Mutating a minibinder against SdhE

The target was the FAD assembly factor SdhE from Gammaproteobacteria.

Target sequence: MKRLRWQCRRGMLELDTLLHGFLANGYEQLNTQQRDRFQQLLSYPDQALFEMLMGRMQATDAKVQDVIHAIRYSARVRA

Starting binder: SKKEYKKYFLKVMKAFIKLLNLTDDIDDYPEDVKDGIDDLYELMDEVDEFYMEDNVENPKFLKKLKKADKLLKKVFKAYRKAKQ

This is the structural model for those sequences.
């Protein structure tokens, strides 16, 4: 988990808060395929990833979009 | 300045994450690479704590960040040698 936690670190406060919050409270509920999609999502440029997590942009891959929804849901229920 | 110290942290952080991405199969690398990355986790965690608390003007922050930067360069050198 140390490796993944650092790989989620982007240097943007808002984005880091969303990703690390999800690591703490939602990541363990993902199955193996969903975890692979989470890794794929980490390869996106910071701005695109942030816009998707804010709900302003959708991923073209529906399975990646499902993981984005899981991250957004985790952030909403913790607010 | 706070801005310069924060910029330096982000540079070191991104280089560390690049090293982590390059070493996904960590078990395939020599002990000096593996041990160096283990040391970097601890040191980067300490430096990040200062950064997250906006405590970047503390002398300990810059001292630890320079130490992390030096270790990171050493581990990158060992990584490149292993990839020859």
């Amino acid at each position: 988990m140390k490796r993944l936690r650092w790989q989620c670190r982007r240097g943007m406060l808002e984005l880091d808060t969303l990703l690390h919050g999800f690591l703490a409270n939602g990541y363990e509920q993902l199955n193996t395929q969903q975890r692979d999609r989470f890794q794929q999502l980490l390869s996106y440029p910071d701005q695109a990833l942030f816009e998707m997590l804010m709900g302003r942009m959708q991923a073209t891959d529906a399975k990646v979009q499902d993981v984005i929804h899981a991250i957004r849901y985790s952030a909403r229920v913790r607010a | 300045s706070k801005k310069e110290y924060k910029k330096y942290f982000l540079k070191v952080m991104k280089a560390f994450i690049k090293l982590l991405n390059l070493t996904d199969d960590i078990d395939d690398y020599p002990e000096d690479v593996k041990d160096g990355i283990d040391d970097l986790y601890e040191l980067m965690d300490e430096v990040d704590e200062f950064y997250m608390e906006d405590n970047v003007e503390n002398p300990k922050f810059l001292k630890k960040l320079k130490k992390a930067d030096k270790l990171l360069k050493k581990v990158f050198k060992a990584y490149r040698k292993a990839k020859q």

Every structure and every effect on binding described here was computed, not measured in an experiment.

The first variant combined N21I, D24N and E42D. In the starting binder, which served as the template, N21 hydrogen-bonded to the target's Q7, D24 grazed its R3 and Q7, and E42 had no stable contact. Predicted binding was essentially unchanged, so the template stayed. I21 packed against the target's Q7 and S43, N24 hydrogen-bonded to Q7 and Q39, and D42 brushed K2. These additions may have been offset by the loss of N21's hydrogen bond and of I17's packing on the target's W6.

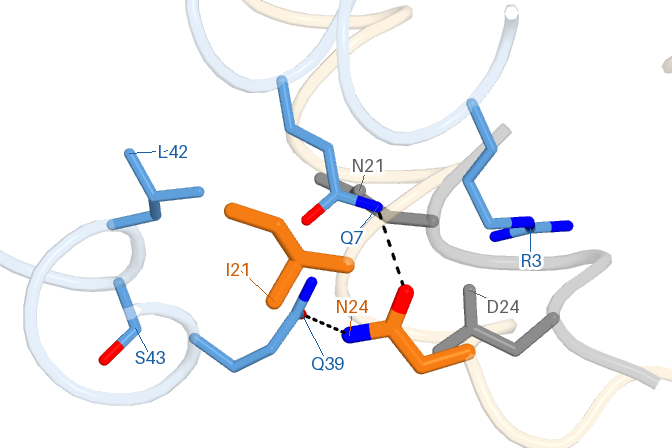
N21I and D24N near the target's R3, Q7, Q39 and S43, with old side chains gray, new ones orange and target residues blue. Here and below, any dashes link polar atoms that lie close in one sampled model; the text goes by what most predictions agree on, which may be fewer bonds.

D24N was tried again with I17V and F76M. The binder's I17, on helix 1, had packed against the target's W6 and R9, while F76, on helix 3, lacked a lasting contact. The result was a predicted gain, and this variant became the template. V17 lay against the target's Q7, N24 again bonded to Q7 and Q39, and M76 stayed clear. The binder's N21 also reached the backbone of the target's L42. Asparagine can both donate and accept hydrogen bonds, which plausibly suits the two glutamines, though no mutation was tested alone.

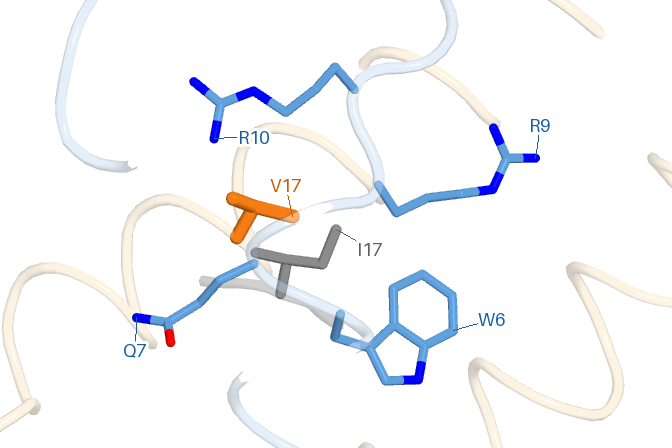
I17V beside the target's W6, Q7, R9 and R10.

Next came F9I, K14V, V17I and M52Q. The binder's F9 and M52 had skimmed the target's R9, K14 formed a salt bridge with its D46, and V17 packed on Q7. The modelled interaction became much weaker. I17 shifted to the target's W6 and Q52 still grazed R9, but I9 and V14 lost touch. The missing salt bridge may have contributed, as may the loss of aromatic bulk at binder position 9.

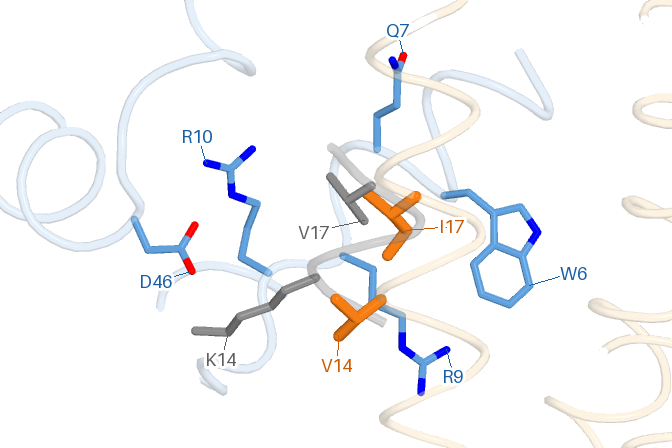
V17I and K14V with the target's W6, Q7, R9 and D46.

Another variant carried F9V, L20I and I37L. The binder's L20 had packed on the target's R3 and Q7 and made a backbone hydrogen bond to R3; F9 and I37 only brushed R9 and R3, respectively. A large predicted loss followed. I20 kept those contacts and added the target's W6, while V9 and L37 drew away. The binder's V17 traded Q7 for W6, and N21 lost its backbone bond to the target. Isoleucine branches close to the backbone and may have nudged helix 1 out of place.

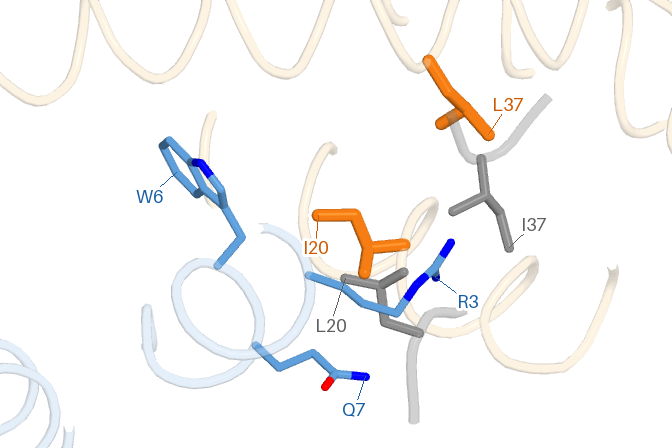
L20I and I37L near the target's R3, W6 and Q7.

F9P, L20V, Y41F and Y51R were made together. Besides revisiting F9 and L20, they altered helix 2, where Y41 packed on the target's K2, R3 and W6 and Y51 grazed R9. This binder was predicted to bind far more weakly. V20 and F41 kept their predecessors' contacts, but P9 had none, and the binder lost hydrogen bonds to the target's L42 and Q39. Proline probably disturbed helix 1, and R51 brought a positive charge near the target's positive R9.

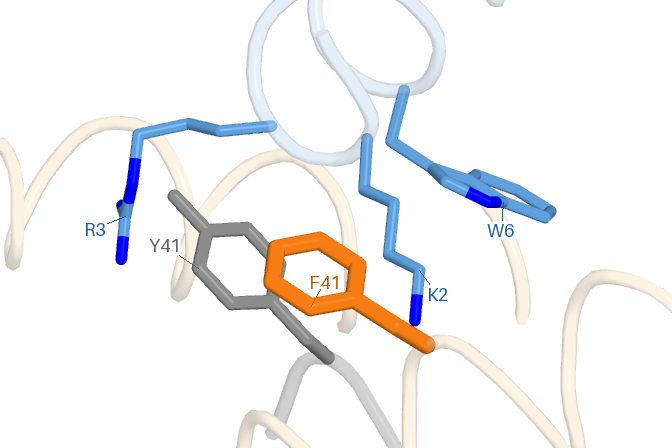
Y41F against the target's K2, R3 and W6.

In the template, F16 rested on the target's W6, L20 on its R3 and Q7, and the loop residue I26 lightly touched R3. Mutating them to give F16N, L20D and I26W made binding much less likely, by the model. No reliable pose emerged, so new contacts could not be read. Two polar groups in place of hydrophobic ones probably spoiled the surface that met the target's tryptophan and its neighbours.

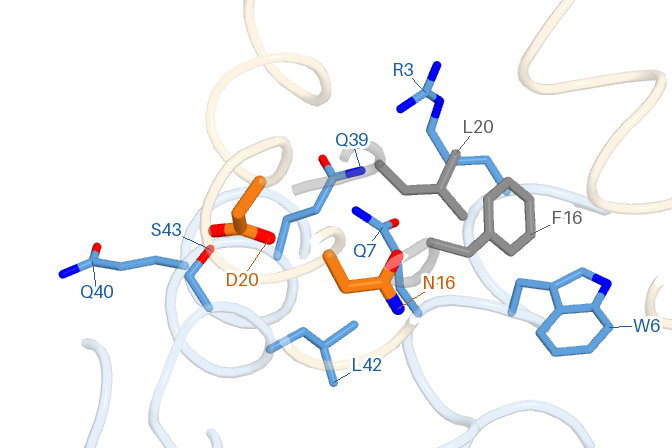
L20D and F16N laid onto the template's pose, near the target's R3, W6 and Q7.

M13E, L20F, I37A and Y51L followed. The binder's M13 had packed against the target's W6, R9 and R10, L20 sat on R3 and Q7, and I37 and Y51 were peripheral. The set was predicted to diminish binding sharply, and the binder could not be placed with confidence. Glutamate might seem a natural partner for arginines, but it is a poor substitute for methionine against an aromatic ring. F20 may also have been too bulky.

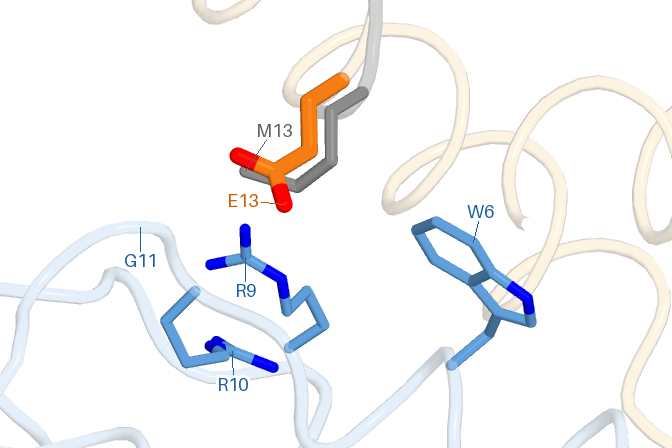
M13E laid onto the template's pose, beside the target's W6, R9 and R10.

V17P, L20M, Y41W and Y51K replaced the binder residues covering the target's Q7 (V17 and L20) and its K2, R3 and W6 (Y41), along with one at the edge of R9 (Y51). The modelled interaction weakened greatly, leaving no trustworthy arrangement. Proline lacks the backbone hydrogen that a helix needs, so P17 may have bent helix 1, and W41 may have crowded the interface.

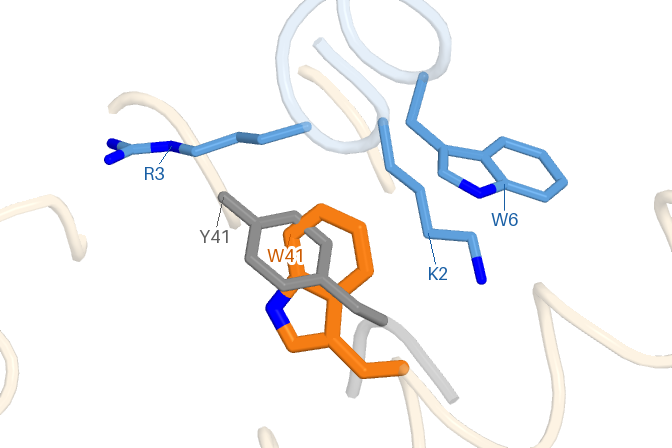
Y41W with the target's K2, R3 and W6.

The next set was L10V, L20F, M44R and D48A. The binder's L10 had grazed the target's G11, L20 lay on R3 and Q7, and M44 and D48 both packed on W6, with D48 also forming a salt bridge to R9. Predicted binding fell steeply, and the pose was uncertain. Removing an acid and adding an arginine opposite such a basic patch probably hurt, though F20 could share the blame.

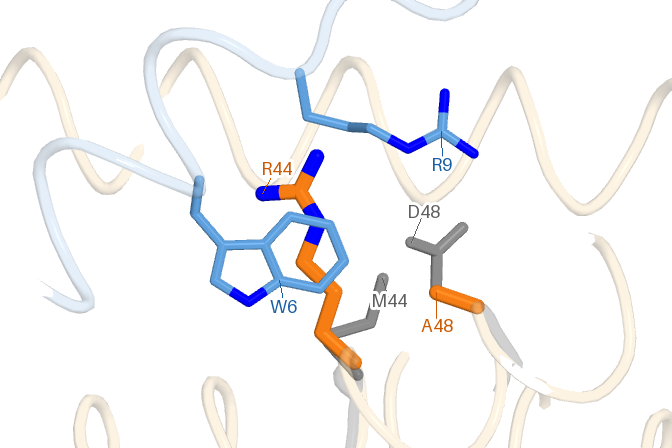
M44R and D48A laid onto the template's pose, facing the target's W6 and R9.

N21I returned alongside Y41I and K63R. The binder's N21 had hydrogen-bonded to the target's Q7 and L42 backbone and packed on S43; Y41 covered K2, R3 and W6, and K63 had no regular partner. This variant was predicted to bind more tightly and became the template. I21 packed on the target's Q7 and S43, I41 kept only K2 and R3, and R63 remained uninvolved. The binder's V17 and L20 now reached W6, and L20 gained a backbone bond to Q7. A smaller residue at 41 may have let helix 1 settle around the tryptophan. The gain came despite losing K14's salt bridge, suggesting that it was dispensable.

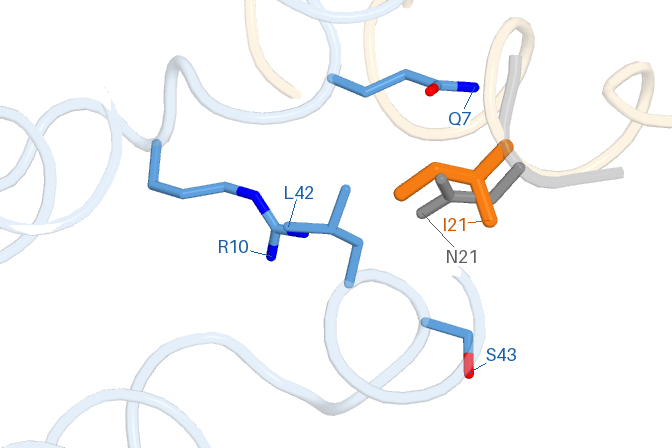
N21I near the target's Q7, L42 and S43.

M13L, T23Q and D48W were then introduced. The binder's M13 and D48 both touched the target's W6 and R9, D48 through a salt bridge to the arginine, and T23 held R3 with backbone and side-chain hydrogen bonds. The outcome was a large predicted loss. L13 and W48 still packed on W6 and R9, but Q23 merely leaned on R3. Packing apparently could not replace the lost polar bonds, even though the binder's D45 picked up a salt bridge to R9.

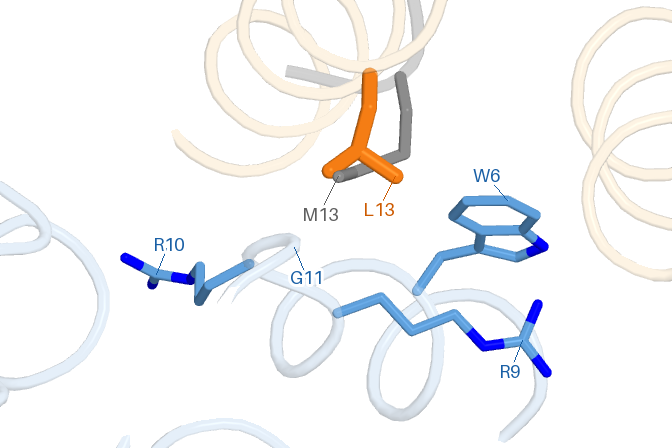
L13 from the M13L mutation beside the target's W6, R9 and R10.

I21K, D45E and M52Q came next. The binder's I21 had packed on the target's Q7 and S43, D45 formed a salt bridge with K2 and a hydrogen bond with W6, and M52 skimmed R9. By the model, binding became far less likely. K21 bonded to the target's L42 backbone but sat close to the like-charged R10. E45 kept the salt bridge without the W6 hydrogen bond, and Q52 changed little. Repulsion and an overlong acid were both plausible causes.

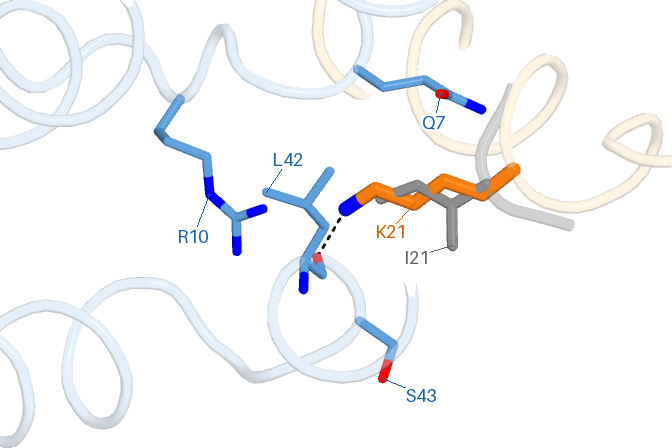
I21K with the target's Q7, R10, L42 and S43.

M13R was combined with D38K, R80K and K83T. Of the four original binder residues, only M13 had steady contacts, with the target's W6 and R9. These mutations were predicted to diminish binding greatly. R13 retained the packing but placed its charge beside R9, and the other three stayed out of contact. That repulsion was the likeliest cause, perhaps reinforced by D38K making the binder more positive.

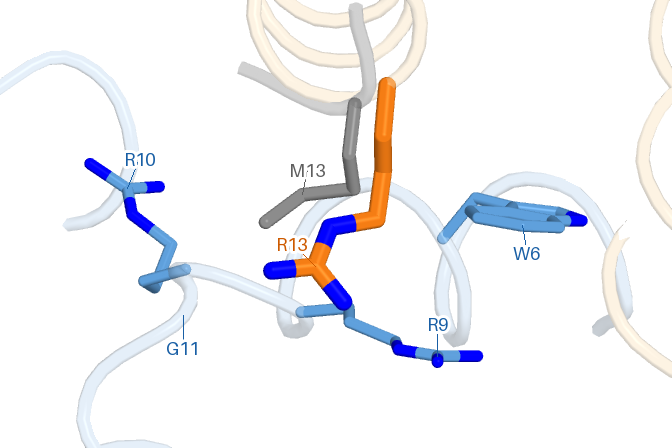
M13R beside the target's W6, R9 and R10.

Y5F, D28S, I37A and E49V lay largely outside the interface: the binder's I37 brushed the target's R3, and the others had no persistent contact. The modelled interaction got stronger, and this variant took over as the template. A37 still only grazed R3, the other three remained apart from the target, and the binder's L20 stopped packing on Q7. The contacts did not explain the gain, which might have reflected a subtle change in the binder's fold.

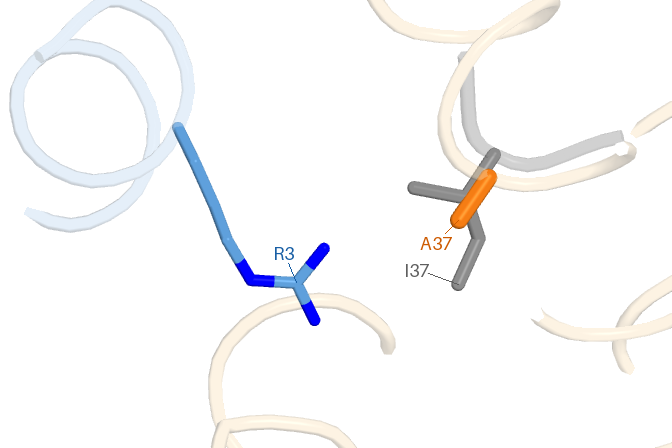
I37A near the target's R3.

F9I, I21T and E42P were tested on that template. The binder's F9 had grazed the target's R9, I21 packed on Q7 and S43, and E42 now formed a salt bridge with K2. Much weaker binding was predicted. T21 kept only S43, and I9 and P42 lost contact. Elsewhere, the binder's M13 left R9, I26 left R3, and N24 lost its bond to Q7. Such widespread loosening would fit a proline distorting helix 2, although the other mutations may have contributed.

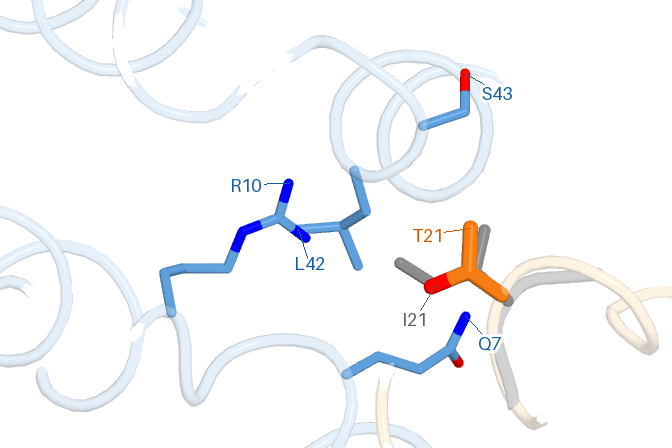
I21T with the target's Q7, L42 and S43.

Another combination was V17I, E42D and D45L. The binder's V17 had packed on the target's W6 and Q7, both acids paired with K2, and D45 also hydrogen-bonded to W6. It brought a large predicted loss. I17 exchanged Q7 for R9, D42 kept its salt bridge, and L45 could only pack on K2 and W6. Losing both polar interactions at binder position 45 probably mattered, and the larger I17 may have fitted less well.

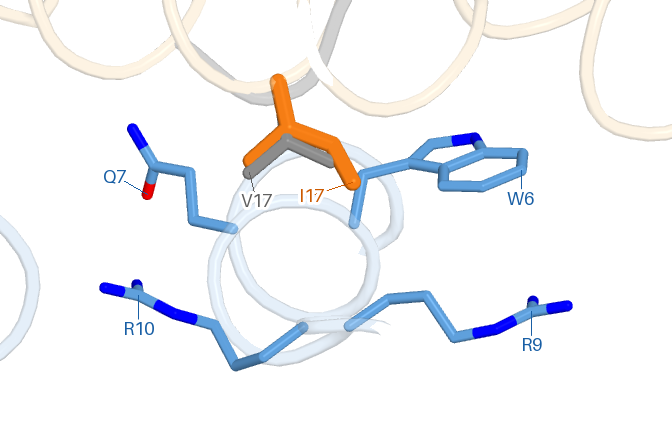
V17I beside the target's W6, Q7 and R9.

L10A, L20Y, N24H and D45S were also tried. The binder's L10 had skimmed the target's G11, L20 packed on R3 and W6 with backbone bonds to R3 and Q7, N24 bonded to Q7 and Q39, and D45 engaged K2 and W6. The modelled interaction was far weaker, with no dependable pose. Tyrosine was probably too large for its site, while histidine and serine may have failed to reproduce the polar contacts.

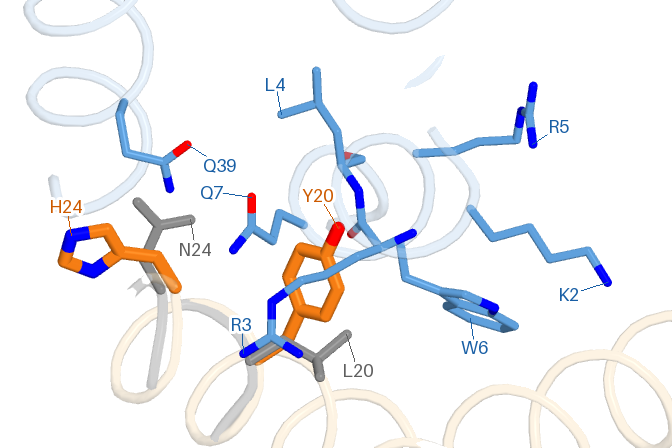
L20Y and N24H laid onto the template's pose, near the target's R3, W6, Q7 and Q39.

The best design overall was the template carrying Y5F, I17V, N21I, D24N, D28S, I37A, Y41I, E49V, K63R and F76M. It had a confidently modelled interface and was predicted to bind far more tightly than the starting binder.

Final binder: SKKEFKKYFLKVMKAFVKLLILTNDIDSYPEDVKDGADDLIELMDEVDVFYMEDNVENPKFLRKLKKADKLLKKVMKAYRKAKQ

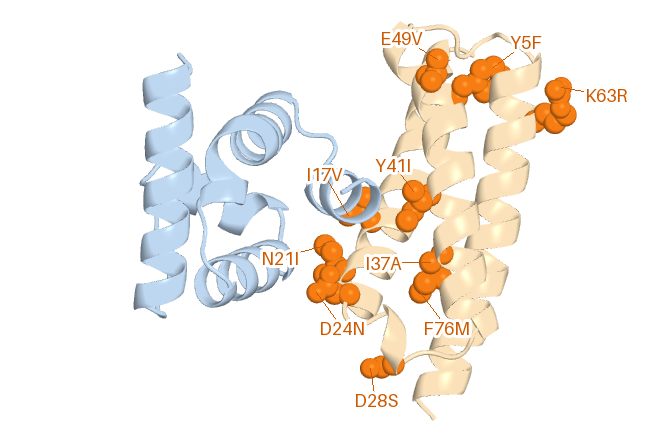
The whole final complex, with the target pale blue, the binder pale orange and side chains that differ from the start as orange spheres.

The predictions favor a binder that surrounds the target's W6 with hydrophobic side chains, here M13, F16, V17, L20 and M44, with compact isoleucines at binder positions 21 and 41 covering Q7 and S43, and K2 and R3, respectively. Around this core they favor small polar residues: T23 for the target's R3 and N24 for its Q7 and Q39. Acids on helix 2 complete the interface, with E42 and D45 pairing with the target's K2, D48 pairing with R9, and D45 also bonding to W6.

The predictions disfavor positive charges near the target's R9 and R10, prolines in the binding helices, and polar or charged replacements in the hydrophobic core. Every variant that changed the binder's F9, M13, L20 or D45 was predicted to bind much more weakly. Because mutations always came in groups, those residues are best treated as worth keeping, although none was shown to be essential on its own.